# Exploring side-chain swaps in a minibinder for Tsr0549

The target is the Tsr0549 protein from Thermosynechococcus.

Target sequence: MSIQLSKRRECGGTWVVDVDLGRSPTAEELATLAQRYGGRCRQFQQLVWLDLPSGRITASLRLSRLTMRLGDKTLEAAIIADLQQLAEGAVVTCGMDV

Starting binder sequence: SFYRILSYLIKEIDEAIKRKDFARARAIIRRLKRIALANAKSPEQIEMTRELVEAHEQEIEEAQ

All structures and outcomes here are model predictions, untested by experiment.

## Leu52 to Val and Glu59 to Trp

What happens when the binder's third helix takes both Leu52 to Val and Glu59 to Trp?

Result: The mutant ranks worse than the starting design, which remains the current lead. Leu52 rests against the target's Phe44 and Leu47, but the shorter Val reaches only Leu47. Trp59 lies against the target's Arg62 and Leu63, giving up glutamate's hydrogen bond to Gln46 and salt bridge to Arg62. Either swap could be responsible.

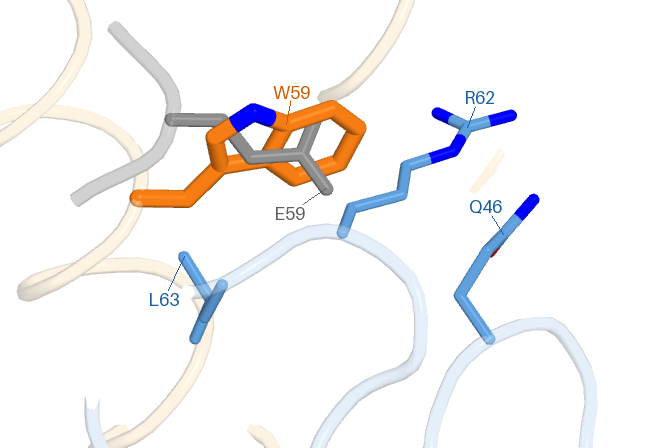
Glu59 to Trp beside the target's Gln46, Arg62 and Leu63, with the old side chain gray, the new one orange and target residues blue. Dashes in these pictures mark polar contacts in a single prediction; some don't hold up in repeat predictions, and the text doesn't count them.

## Gln58 to Glu

How does the binder respond to Gln58 to Glu, which adds a negative charge to helix 3?

Result: It ranks about the same, and the swap is set aside. Glu58 keeps glutamine's contact with the target's Leu63 and adds a salt bridge to Arg65. Exposed ion pairs often yield little because both partners must shed water, which may apply here.

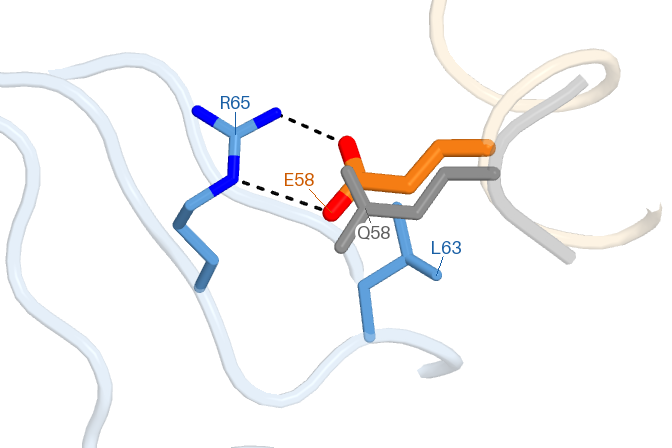
Gln58 to Glu, with the target's Leu63 and Arg65.

## Met48 to Phe and Glu62 to Arg

What follows from pairing Met48 to Phe with Glu62 to Arg in the binder's third helix?

Result: The predicted loss is large, and the current lead stays. The mutant has no reliable placement on the target. In the lead, flexible Met48 nestles against the target's Phe44 and Trp49, where a rigid ring may fit poorly. The binder's Glu62 only grazes the target's Arg62, Leu63 and Ser64, but reversing its charge could introduce repulsion. The two effects cannot be separated.

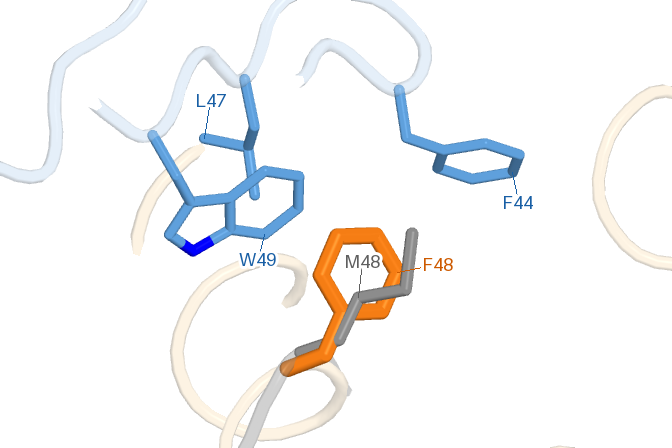
Met48 to Phe, overlaid on the earlier design's pose, with the target's Phe44, Leu47 and Trp49.

## Glu59 to Lys

What does a charge reversal, Glu59 to Lys, do to the binder?

Result: Predicted affinity decreases sharply, so Glu59 is retained. The model cannot settle on a bound arrangement. Lysine would put a positive charge where glutamate pairs with the target's Arg62, making repulsion a plausible cause.

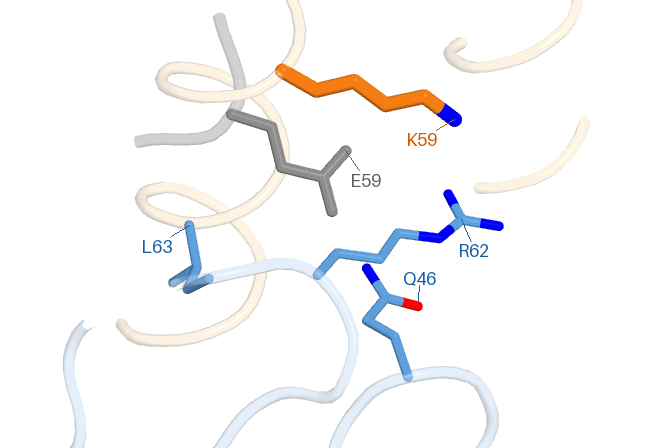
Glu59 to Lys, with the target's Gln46, Arg62 and Leu63.

## Tyr3 to Glu and Ser7 to Phe

How does the binder fare with Tyr3 to Glu and Ser7 to Phe in its first helix?

Result: This mutant is far inferior by the score and is dropped. It also docks differently. Originally, Tyr3 leans on the target's Phe44 and Ser7 hydrogen-bonds to Gln45. Now Glu3 bonds to the backbone of the target's Gln46 and touches Leu47, while Phe7 spreads over a patch including Leu47, Thr58, Leu63 and Arg65. These new contacts apparently cannot make up for the original fit.

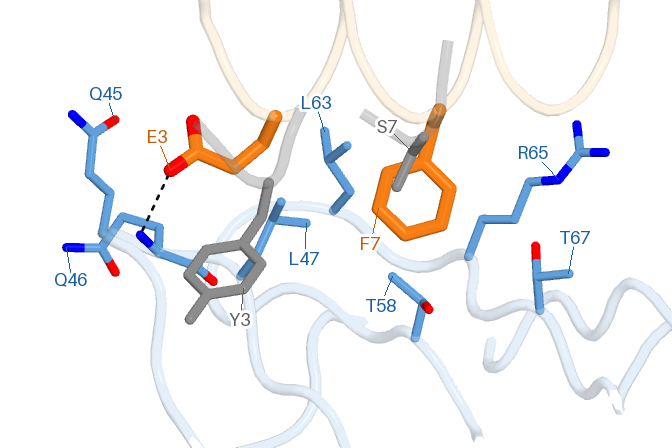
Ser7 to Phe and Tyr3 to Glu, with the old binder overlaid on the new pose, beside the target's Gln45, Gln46, Leu47, Thr58, Leu63, Arg65 and Thr67.

## Glu59 to Asp and Glu62 to Tyr

What comes of combining Glu59 to Asp with Glu62 to Tyr on the binder's third helix?

Result: The mutant ranks far worse, leaving the current lead in place. No dependable complex emerges. Aspartate keeps the charge but may be too short for Glu59's bonds to the target's Gln46 and Arg62, while tyrosine adds bulk at the interface's edge. This pair alone cannot show which matters.

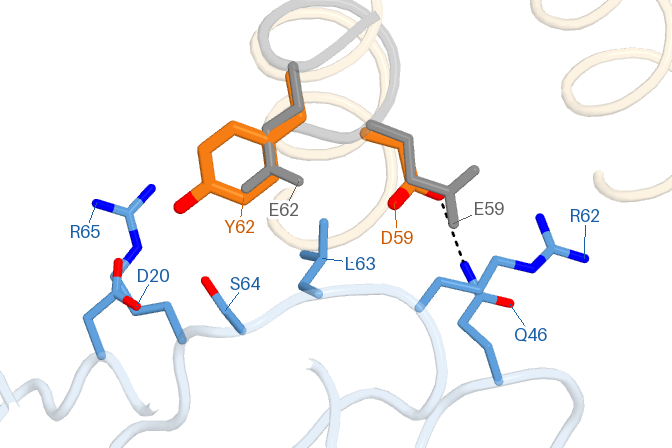
Glu59 to Asp and Glu62 to Tyr, with the target's Asp20, Gln46, Arg62, Leu63, Ser64 and Arg65.

## Ala55 to Met

What is the effect of Ala55 to Met, a longer side chain on the binder's third helix?

Result: It brings a predicted loss and is not kept. Ala55 just brushes the target's Gln46, Leu47 and Leu63. Methionine presses against Gln46, Ser60 and Leu63, but the binder's Glu51 stops packing against the target's Trp49. The added bulk may nudge the helix out of its seat.

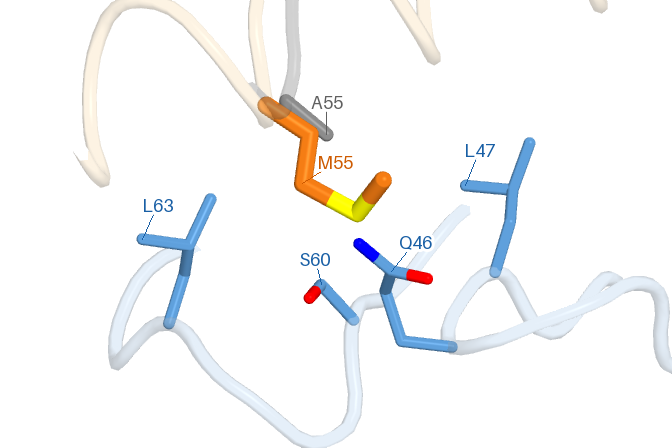
Ala55 to Met, with the target's Gln46, Leu47, Ser60 and Leu63.

## Asp14 to Met

How does Asp14 to Met, which removes a charge from the binder's first helix, compare?

Result: Predicted affinity decreases, so Asp14 stays. Its salt bridge to the target's Arg62 gives way to a glancing touch, and the binder's Glu59 no longer packs against that arginine. The binder's Glu54 gains salt bridges to the target's Arg8 and Arg69 but also approaches the like-charged Glu10. The lost pairing with Arg62 probably outweighs these additions.

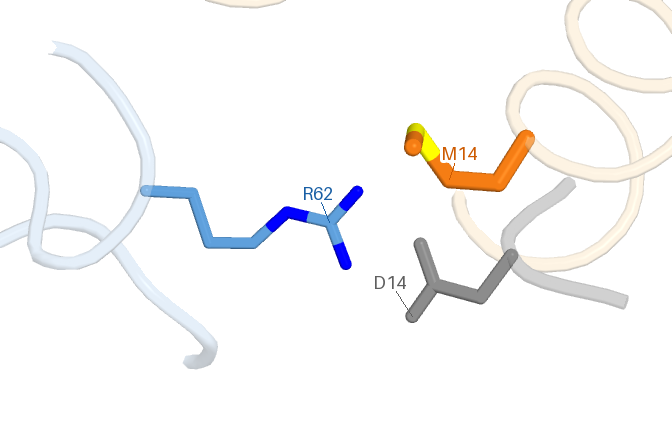
Asp14 to Met, with the target's Arg62.

## Glu62 to Ala

What does trimming the binder's Glu62 to Ala change?

Result: The ranking is essentially unchanged, as is the current lead. Glutamate only skims the target's Arg62, Leu63 and Ser64, and alanine makes no lasting contact. The glutamate seems to contribute little, though larger replacements need not be harmless.

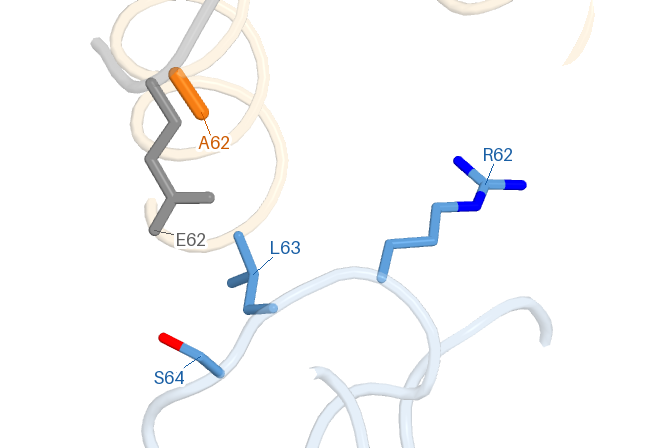
Glu62 to Ala, with the target's Arg62, Leu63 and Ser64.

## Glu59 to Asp

How does the binder's Glu59 to Asp swap behave by itself?

Result: The predicted loss is large, and the swap is discarded. The binder's position on the target becomes uncertain, so this swap suffices for a drop like that seen alongside Tyr62. Negative charge is not enough: aspartate may bring a water-loving group to the interface without the reach to bond with the target's Gln46 and Arg62.

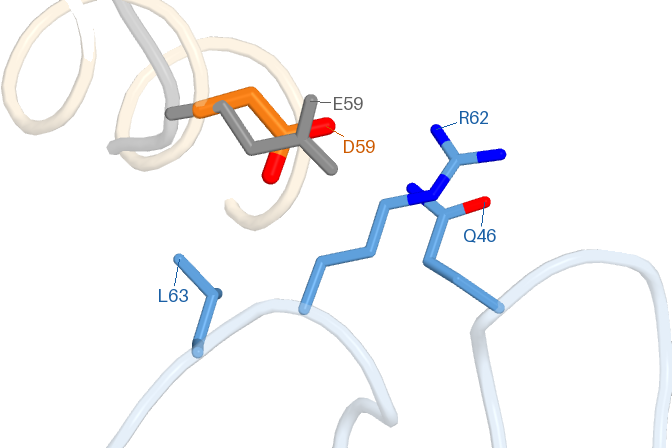
Glu59 to Asp, overlaid on the earlier design's pose, with the target's Gln46, Arg62 and Leu63.

## Ser7 to Leu and His56 to Leu

What happens with Ser7 to Leu in the binder's first helix and His56 to Leu in its third?

Result: The mutant ranks far below the current lead and is set aside. No trustworthy docking is found. Ser7 and His56 hydrogen-bond to the target's Gln45 and Gln46, respectively, which leucine side chains cannot do. Those bonds may help position the helices, though neither swap is tested alone.

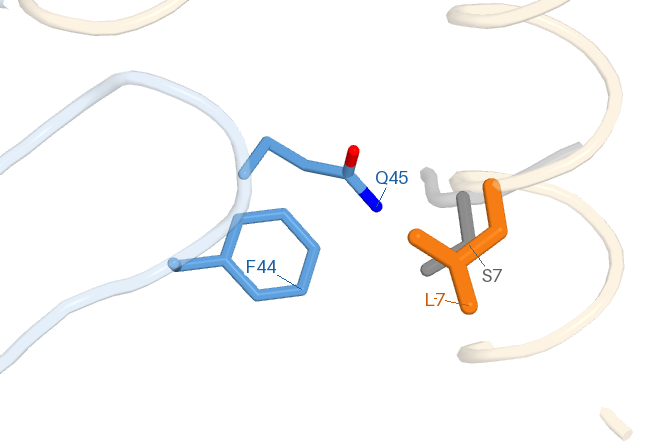
Ser7 to Leu, overlaid on the earlier design's pose, with the target's Phe44 and Gln45.

## Glu59 to Leu

What does the binder make of Glu59 to Leu, a nonpolar replacement?

Result: Predicted affinity increases, and this mutant becomes the current lead. Leu59 lies against the target's Arg62 and Leu63. The gain comes despite losing the hydrogen bond to Gln46, the salt bridge to Arg62 and the packing of the binder's Glu51 on the target's Trp49. Leucine probably suits the nonpolar surface formed by Leu63 and the arginine's hydrocarbon stem, without the charge of Lys or Asp or the bulk of Trp.

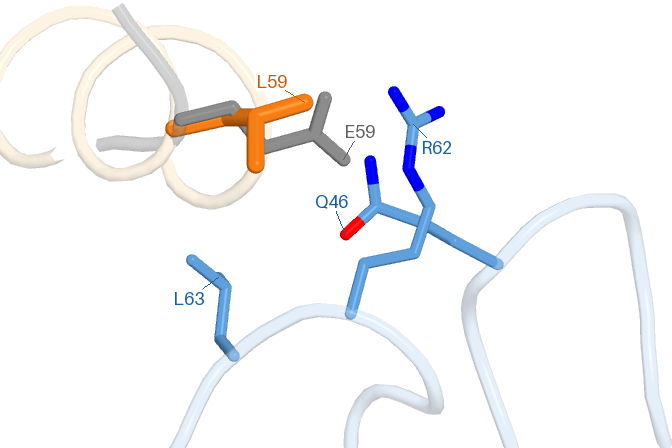
Glu59 to Leu, with the target's Gln46, Arg62 and Leu63.

## Glu51 to Asp and Gln58 to Glu

With Leu59 in place, how do Glu51 to Asp and Gln58 to Glu affect the binder's third helix?

Result: The mutant is superior by the score, and both swaps join the current lead. Asp51 still hydrogen-bonds to the target's Trp49 and rests on Thr58, but loses glutamate's bond to Thr58 and salt bridge to Arg69. Glu58 keeps touching the target's Leu63 and adds a salt bridge to Arg65. The binder's Glu47 is also no longer close to the target's Glu10, which may ease repulsion. Gln58 to Glu was neutral earlier, but in a different background, so neither swap can take sole credit.

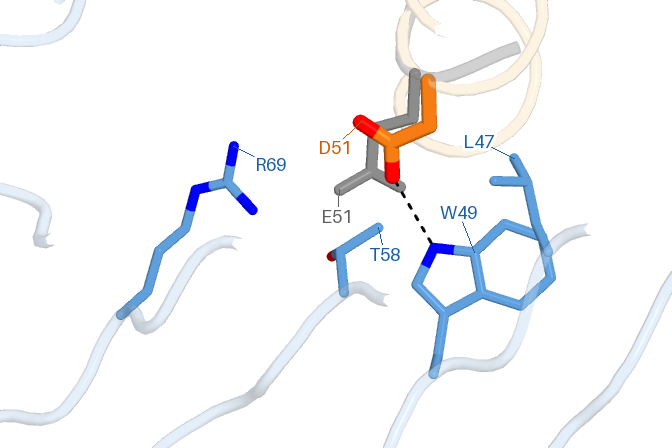
Glu51 to Asp, with the target's Leu47, Trp49, Thr58 and Arg69.

## Asp51 to Glu and Leu59 to Phe

Where does the binder stand after Asp51 to Glu and Leu59 to Phe?

Result: It ranks far worse, so Asp51 and Leu59 remain. Glu51 keeps the hydrogen bond to the target's Trp49, trades packing on Thr58 for a hydrogen bond, and adds salt bridges to Arg56 and Arg69. Phe59 touches the target's Arg62 and Leu63, just as leucine does. These contacts do not explain the drop. The ring may fit poorly, but its effect is not isolated.

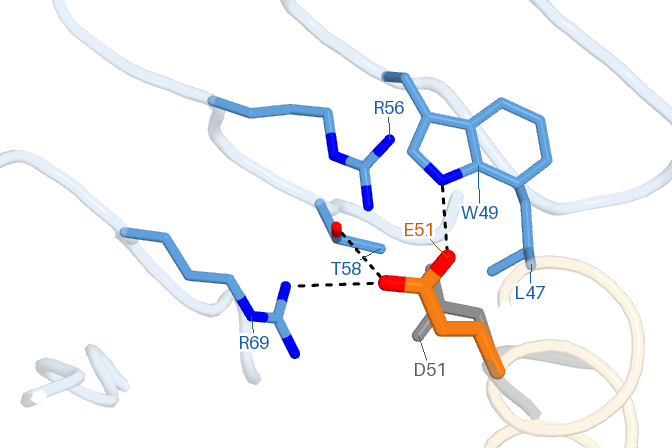
Asp51 to Glu, with the target's Leu47, Trp49, Arg56, Thr58 and Arg69.

## Asp14 to Thr and His56 to Phe

What follows from Asp14 to Thr in the binder's first helix and His56 to Phe in its third?

Result: Predicted affinity decreases steeply, and the current lead holds. The binder shifts to another orientation, without Asp14's salt bridge to the target's Arg62 or His56's hydrogen bond to Gln46. Thr14 instead bonds to the target's Gln46 and touches Arg62 and Leu63, while Phe56 meets Leu47. Either original link may help fix the orientation.

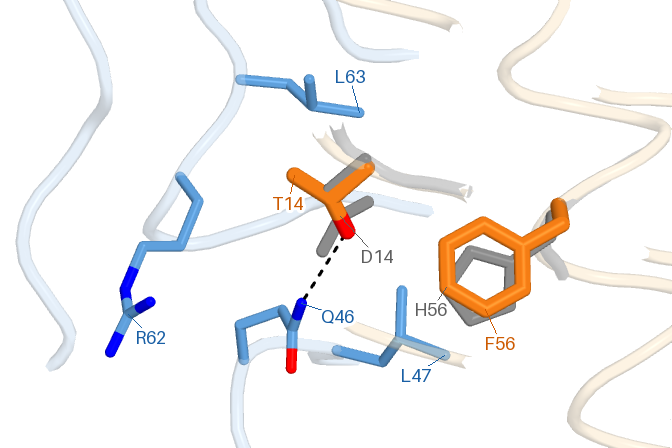
Asp14 to Thr and His56 to Phe, with the old binder overlaid on the new pose, beside the target's Gln46, Leu47, Arg62 and Leu63.

## Glu61 to Arg

What does Glu61 to Arg, a charge reversal late in the binder's third helix, do?

Result: There is no clear predicted gain or loss, and the swap is not adopted. Neither side chain makes sustained contact with the target, which probably explains the indifference.

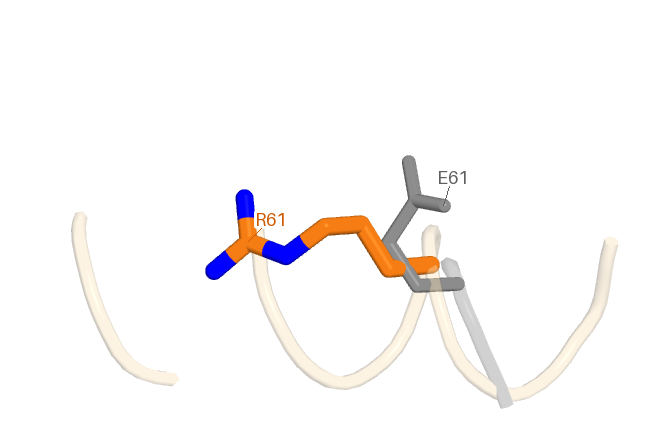
Glu61 to Arg, with no target residue near enough to be drawn.

## The final design

The best design carries Glu51 to Asp, Gln58 to Glu and Glu59 to Leu. It ranks far better than the start, and its interface is predicted with confidence.

Final binder sequence: SFYRILSYLIKEIDEAIKRKDFARARAIIRRLKRIALANAKSPEQIEMTRDLVEAHEELIEEAQ

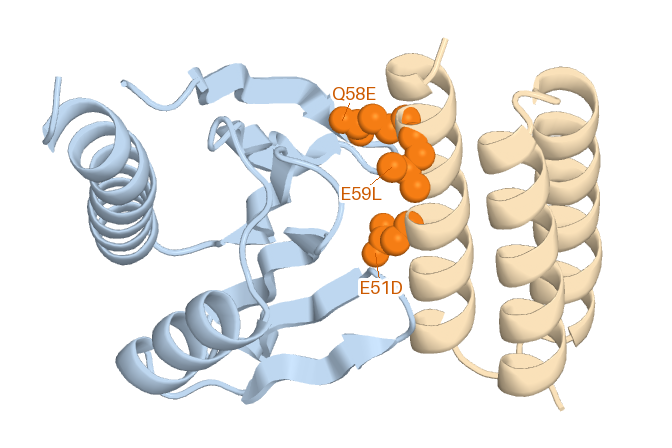
The whole final complex, with the target pale blue, the binder pale orange and side chains that differ from the start as orange spheres.

## What Tsr0549 wants from a binder

The predictions favor a nonpolar center, with the binder's Tyr3, Leu6, Met48 and Leu52 gathered around the target's Phe44. Met48 also meets the target's Trp49, and Leu52 its Leu47. Nearby, the binder's Ser7 and His56 hydrogen-bond to the target's Gln45 and Gln46, with the binder's Ile10 resting on Gln45. Swaps among these binder positions all fare worse, though they are only tested in pairs.

At binder position 59, the model prefers a medium-sized nonpolar side chain, leucine, against the target's Arg62 and Leu63. It also favors Asp51, bonded to the target's Trp49, in combination with Glu58.

Acidic binder residues meet the target's arginines: Asp14 pairs with Arg62, Glu47 with Arg56, and Glu54 and Glu58 with Arg65. Asp14 has the clearest support, and extra salt bridges do not guarantee a predicted gain. Binder positions 61 and 62 appear to contribute little.

The predictions argue against Lys or Asp at binder position 59, Met in place of the small Ala55, and removing the charge at 14. They also suggest caution with aromatic rings at 7, 48, 56 and 59, each of which appears only in lower-ranking double mutants.